# Shaping a nanobody against immunity protein Imm6

The target is Imm6, an immunity protein from Actinomycetes, and the binder is a 123-residue nanobody (VHH).

Target sequence: MSYDLAVWEGSKPADDVIAGEVLTQLYDRYIDTEEEFPPSPRIAEYVAGLLARWVDLTEDEEDTSPWSTGPLIGEASGPFIYFPMRYSMAEEASAYAADLAASMGLVCYDPQARLLRP

Starting nanobody: DVQLVESGGGLVQPGGSLRLSCVASGFTVKSMVMGWVRQAPGKGLEWVSDIAGKGNEHYADSVKGRFAISRDNAKNTLYLQMNRLKPEDTAVYYCARHGLLVRVFGTLDGAIAGQGTQVTVSS

Structure prediction before any mutation:
């Protein structure tokens, strides 16, 4: 069990249904591919903001981080990141991740709830 | 043309290990997100693990630390090393070429999967 979020650069989709379609297109282009795309500066900054609140899994000696993959930057590709968090910590972690994305003008989509956040 | 064939399942006692294999034909395993899903008796599909083309590995919380996914690109083969097996790991394990569909939506619609290999963990 995992709680996932998607965050990307670009215009906010018109509604949640279109946002889900955009997610699928970005995932196919940037993740479900052999091609490698370095993280954009904006997405790299976003990841740094996530790691400022909780340490990367690779440095989580006390088992306190909600990020359930590491290094977290490894989940980023171009203008897009799709990342998991521990389900037991997801309420607080996803709220933080969504608020951070909004503060940086990034799109955040919650595929479990099938909606844009916020 | 496109096929996935799983093998390596069997009967094992709790605490034991198994290594599952998945041989692909008709496409290159490196080119796609490849993964393992399982279906316990009378249950729905459960995503277990996947590996992306650039090598990122992901695991369900229930298997993290016990299972390891890998691939051998030269043999076009995906593996799942399963250690410290528990009775709740009993399931048919499927290898799948998948994206978001199983992890997020719990379905193999539009995915390509093999016929499965049975893993039974029983004392």

Numbering runs sequentially along each chain, without an antibody scheme. The site on Imm6 combines a largely hydrophobic patch (L23, Y27, I31, Y82, P111) with several acidic residues (D4, D32, E34, E75). The nanobody meets it mainly through its three binding loops, CDR1, CDR2 and CDR3.

Every structure and binding effect described here is predicted by computation, not measured. Each variant is built on the current lead and ranked against it, beginning with the starting nanobody.

## 1. E57A

What does trimming a CDR2 glutamate to alanine do?

Result: E57A is predicted to diminish binding and is dropped. Binder E57 only grazes target T69, yet the alanine variant cannot be placed reliably on Imm6. So faint a contact does not explain the loss.

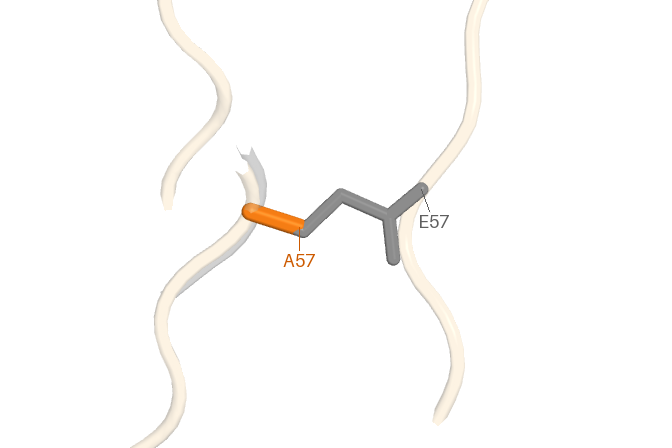
E57A, with the old side chain gray and the new one orange; target residues, blue in these close-ups, are too distant to appear here. Here and below, any dashes link polar atoms that lie close in one sampled model; the discussion ignores those that don't recur across predictions.

## 2. V33H/F105D

What if two hydrophobic residues, in CDR1 and CDR3, become polar?

Result: Predicted affinity falls sharply, and the lead stands. Binder V33 rests against target Y27, I31 and D32, and binder F105 lies on target R114. The variant has no dependable model. Histidine may suit the hydrophobic patch poorly, but its effect cannot be separated from the aspartate's.

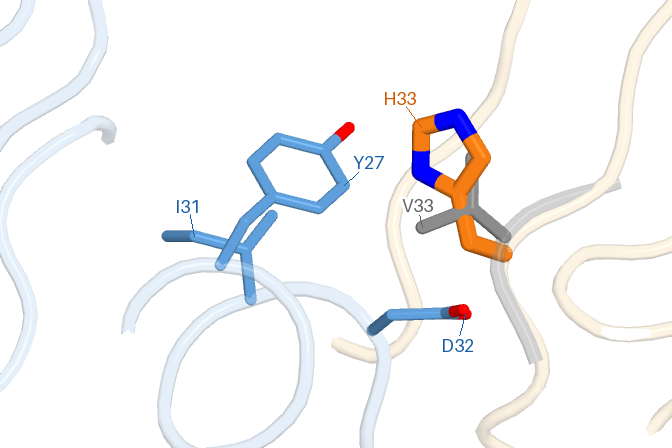
V33H, laid onto the lead's pose, with target Y27, I31 and D32.

## 3. G99A

How does an added methyl group early in CDR3 affect the design?

Result: G99A is predicted to be harmless, though it is not kept. Binder G99 brushes target Y27 and D32, while alanine has no lasting contact. Binder M32 and H98 now meet target D32, but binder V33, H58 and K64 each give up an interaction. These shifts may roughly cancel.

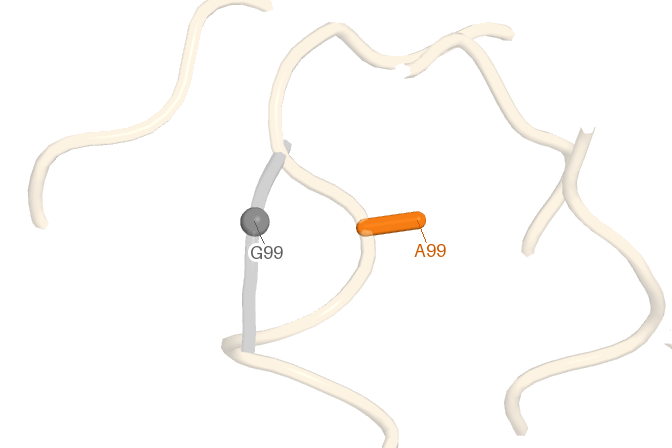
G99A, with the old binder laid onto the new pose and no target residue near enough to draw.

## 4. N56K

What happens when a CDR2 asparagine becomes lysine?

Result: The substitution is predicted to be very harmful, so N56 stays. This asparagine hydrogen-bonds to target E75 and the backbone of target G74, and with lysine no convincing complex emerges. A positive charge near a glutamate looks attractive, but the short amide probably offers a bonding geometry that lysine cannot copy.

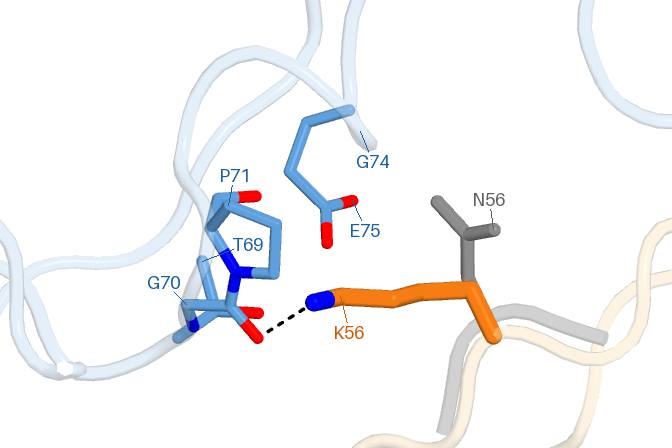
N56K beside target T69, G70, P71, G74 and E75.

## 5. S31G/F105G

What comes of placing glycine in both CDR1 and CDR3?

Result: Predicted affinity holds about level, and the lead is unchanged. Binder position 31 skims target D32, T33 and E34 either way. F105G removes the packing against target R114, while binder R97 gains a salt bridge to target D32. The phenyl ring appears dispensable here, although the new bridge may mask a cost.

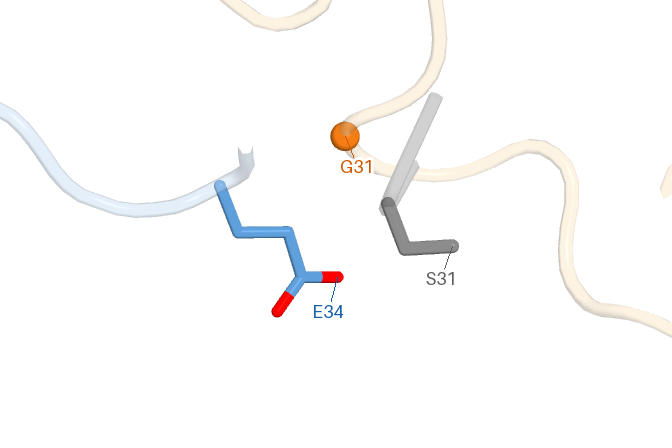
S31G next to target E34.

## 6. A52D/N56R/L100I

How do two new charges in CDR2 combine with an isoleucine in CDR3?

Result: Together they are predicted to diminish binding greatly, and none is retained. Binder A52 has no stable partner, but N56R replaces the amide that bonds to target G74 and E75, and L100I reshapes a side chain lying on target L23, Y27 and Y82. The new arrangement is uncertain. Variant 4 makes position 56 a suspect, without clearing the others.

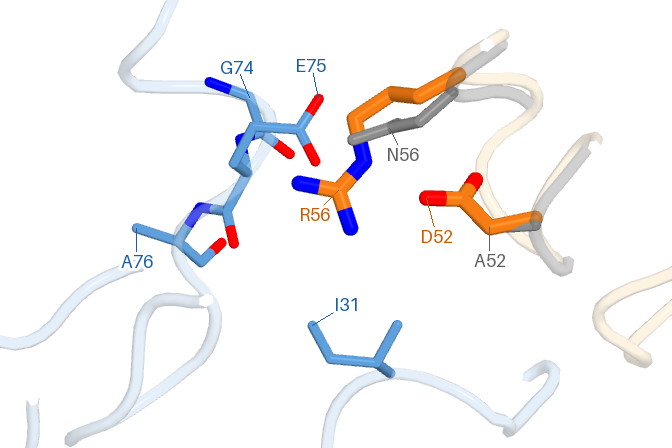
N56R and A52D, laid onto the lead's pose, with target I31, G74, E75 and A76.

## 7. K30G/G99L/R103Q

What if the loops lose two positive charges and gain a leucine?

Result: Predicted affinity falls steeply, leaving the lead in place. Binder K30 and G99 touch Imm6 only lightly, whereas binder R103 forms a salt bridge with target D4 and leans on target Y82. Neutral glutamine cannot make that bridge, which is a plausible cause, though there is no trustworthy complex to inspect.

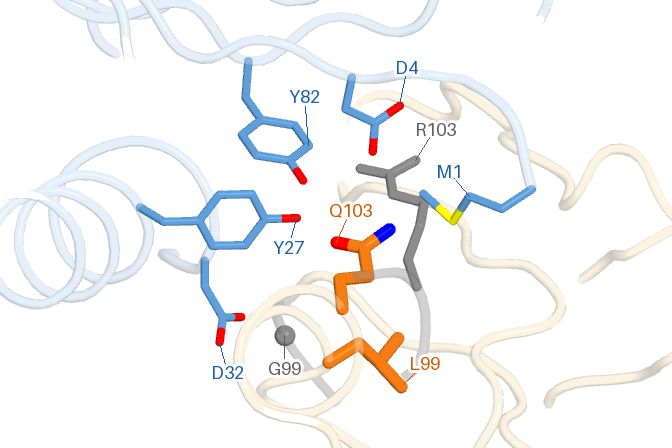
R103Q and G99L with target M1, D4, Y27, D32 and Y82.

## 8. S31I

How does isoleucine compare with serine in CDR1?

Result: S31I is predicted to be harmful and is set aside. Binder S31 sits lightly against target D32, T33 and E34, and the variant's placement is unresolved. Since glycine is tolerated in variant 5, hydrophobic bulk beside this polar loop is a likelier problem than the missing hydroxyl.

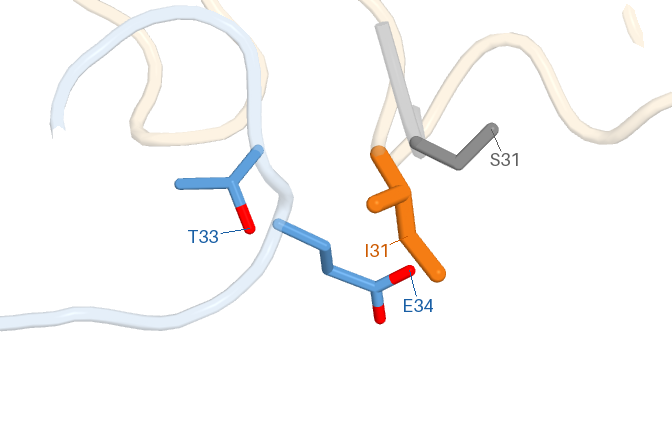
S31I, laid onto the lead's pose, near target T33 and E34.

## 9. H98N/R103F

What do an asparagine and a phenylalanine do in CDR3?

Result: Predicted affinity falls, and neither is adopted. Binder H98 makes only glancing contact with target D32. Phenylalanine at 103 could in principle still meet target Y82, but cannot replace arginine's charge pairing with target D4. With the variant's docking unclear, this only adds to the suspicion that the salt bridge matters.

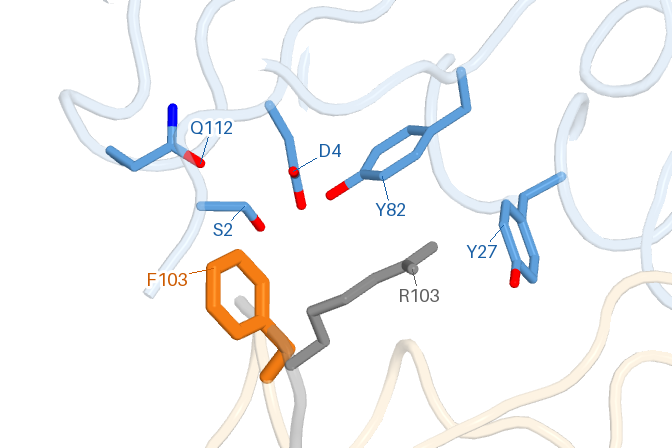
R103F among target S2, D4, Y27, Y82 and Q112.

## 10. A52R/L100W

What follows from enlarging one side chain in CDR2 and another in CDR3?

Result: The pair is predicted to boost binding greatly, and this variant becomes the current lead. Where alanine has no lasting contact, binder R52 reaches target I31 and E75 and hydrogen-bonds to the latter's backbone. Binder W100 keeps leucine's contacts with target L23, Y27 and Y82, extends to P111 and hydrogen-bonds to T24.

Elsewhere, binder R97 pairs with target D32 and binder V104 meets target Q112, while binder V33 and K64 each lose a contact. Both larger residues seem to fill unused space while adding a polar bond, and neither can take sole credit.

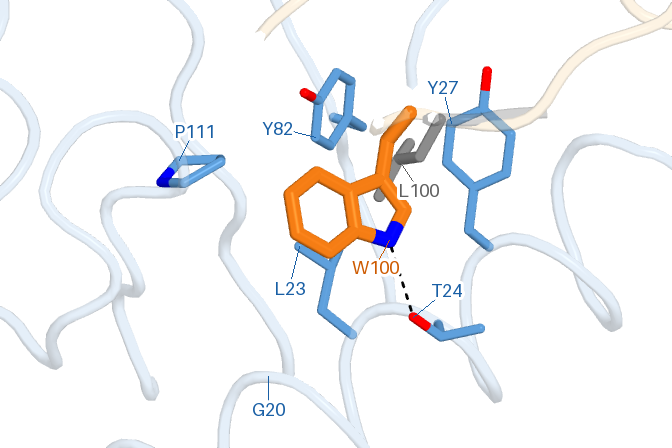
L100W with target G20, L23, T24, Y27, Y82 and P111.

## 11. V33W

What does tryptophan do in place of valine in CDR1?

Result: Predicted affinity rises, so V33W joins A52R/L100W in the current lead. In the previous lead, binder V33 packs against target Y27 alone, whereas the broad indole also covers target I31 and Y82. Hydrogen bonds are rearranged, with binder R52 gaining one to the backbone of target Y82 and binder W100 losing its bond to target T24. Wider coverage of the hydrophobic patch probably explains the gain.

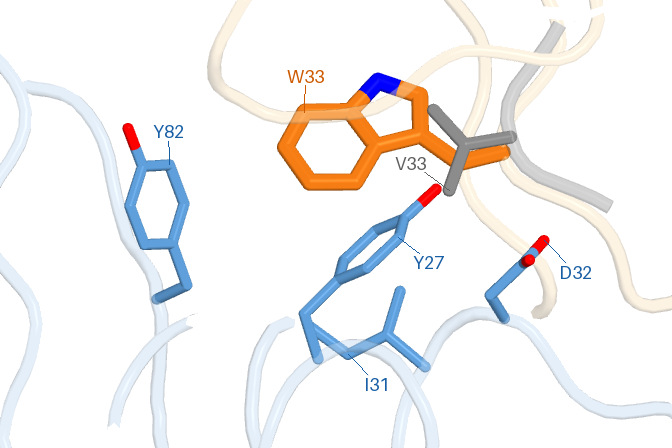
V33W against target Y27, I31, D32 and Y82.

## 12. W33V/N56A/E57T

What if valine returns at 33, with alanine at 56 and threonine at 57?

Result: This combination is predicted to be very harmful and is discarded. It removes the indole from target Y27, I31 and Y82, strips the binder amide that engages target E75, and alters binder E57, whose backbone bonds to target T69 in the lead. No reliable complex results. The loss of N56 fits earlier setbacks, but is not isolated here.

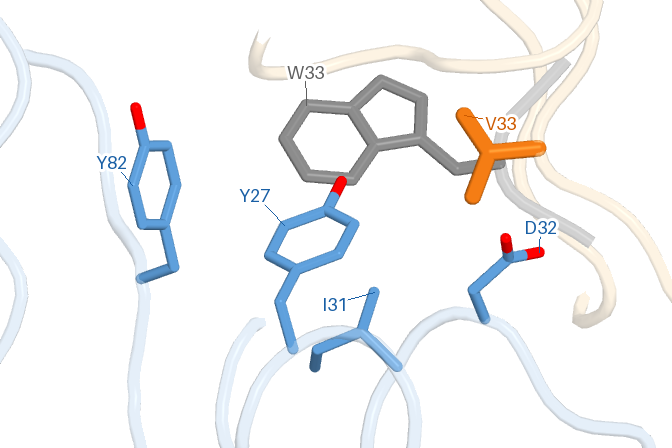
W33V beside target Y27, I31, D32 and Y82.

## 13. W33V/G53P/E57T

What if the same valine and threonine come with proline at 53 instead?

Result: The trio is predicted to be helpful and is carried into the current lead. Binder G53 has no steady partner, but proline settles against target T33 and E34 and may also stiffen CDR2. Binder V33 meets target Y27, I31 and D32, while binder T57 only brushes target T69.

The nanobody shifts, losing contacts from its T28, M32 and K54, while its K30 gains a salt bridge to target E34 and its N56 and H58 gain hydrogen bonds to target G74 and E75, respectively. The contrast with variant 12 points to keeping N56, adding P53, or both.

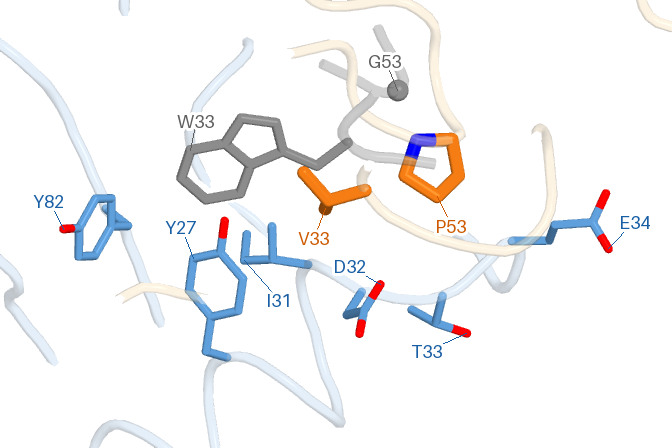
W33V and G53P with target Y27, I31, D32, T33, E34 and Y82.

## 14. K54R/N56R/W100F

How do two more arginines in CDR2 fare alongside a smaller ring in CDR3?

Result: Predicted affinity falls a long way, and the lead holds. Binder R54 forms a salt bridge with target E36, which lysine only grazes, and binder R56 forms one with target E75 but lacks asparagine's bond to the target G74 backbone. Binder F100 keeps target Y27 while losing L23, T24, Y82 and P111. The added charge pairs apparently cannot repay the lost packing and hydrogen bonding.

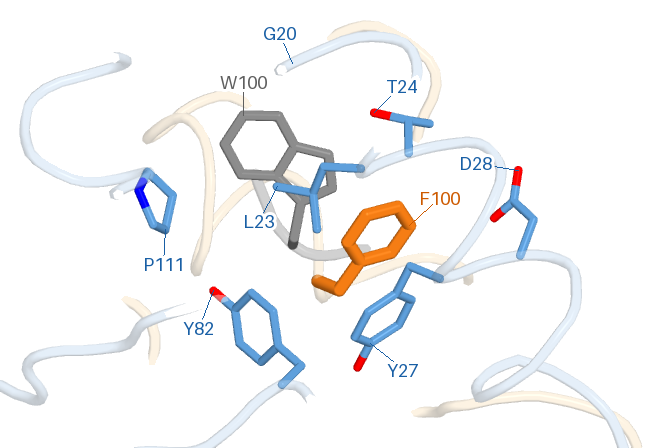
W100F with target residues including L23, T24, Y27, Y82 and P111.

## 15. R52Y/H58F

What happens with tyrosine and phenylalanine on either side of CDR2?

Result: The pair is predicted to diminish binding severely and is not kept. In the lead, both binder residues engage target E75, R52 by a salt bridge and H58 by a hydrogen bond. Tyrosine lacks the charge and phenylalanine the polar atoms, so a poorer match to E75 is a reasonable inference, though the variant's position is undetermined.

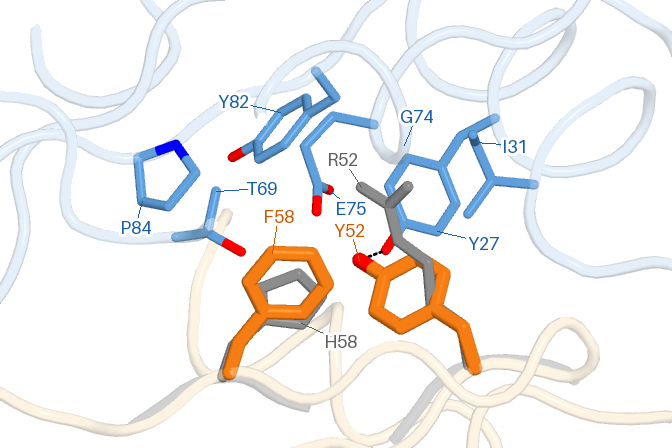
R52Y and H58F with target residues including I31, T69, E75 and Y82.

## 16. K54N/R103W

What if a CDR2 lysine becomes asparagine and a CDR3 arginine becomes tryptophan?

Result: A large fall in affinity is predicted, and the lead remains. Binder position 54 is marginal with either residue, but binder W103 loses both the salt bridge to target D4 and the packing against target Y82. The bridge from binder R97 to target D32 also disappears. R103W looks the likelier cause, although it is not tested alone.

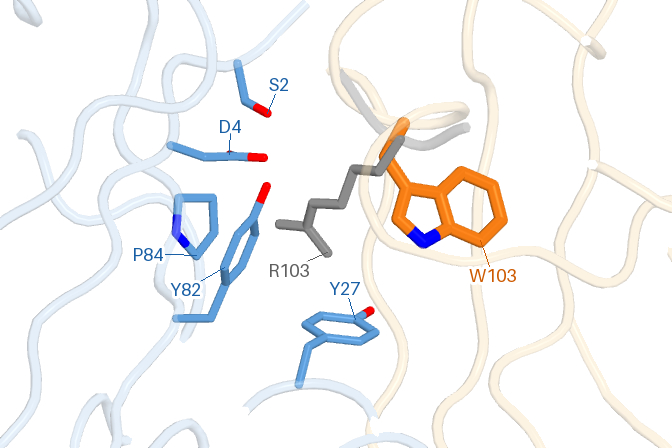
R103W near target S2, D4, Y27, Y82 and P84.

## What does Imm6 want from a binder?

The best design overall is variant 13, which carries A52R/G53P/E57T/L100W and is predicted to bind far better than the start, with a confidently modelled interface.

Final nanobody: DVQLVESGGGLVQPGGSLRLSCVASGFTVKSMVMGWVRQAPGKGLEWVSDIRPKGNTHYADSVKGRFAISRDNAKNTLYLQMNRLKPEDTAVYYCARHGWLVRVFGTLDGAIAGQGTQVTVSS

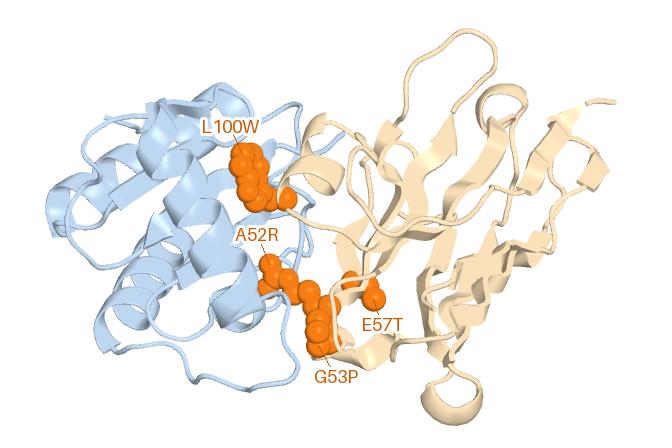
The final complex, with Imm6 pale blue, the nanobody pale orange and the side chains that differ from the start as orange spheres.

The predictions favor broad cover of the hydrophobic patch. Tryptophan at binder position 100 spans target L23, Y27, Y82 and P111, and a hydrophobic residue at binder position 33, valine or tryptophan depending on context, covers target Y27 and I31. Binder P53 adds packing against target T33 and E34.

Around that patch, they favor well-placed partners for the acidic residues: binder R52, N56 and H58 at target E75, binder R103 at target D4, and binder R97 and K30 at target D32 and E34. Much of this evidence comes from combined substitutions, so individual contributions remain inferred.

They disfavor replacing binder N56 or R103, since every variant that does so ranks lower. Isoleucine at binder position 31, alanine at 57 and the R52Y/H58F pair also fare poorly. Extra positive charge alone is not predicted to help at this acidic site, where each side chain's length and hydrogen-bonding geometry seem to matter as well.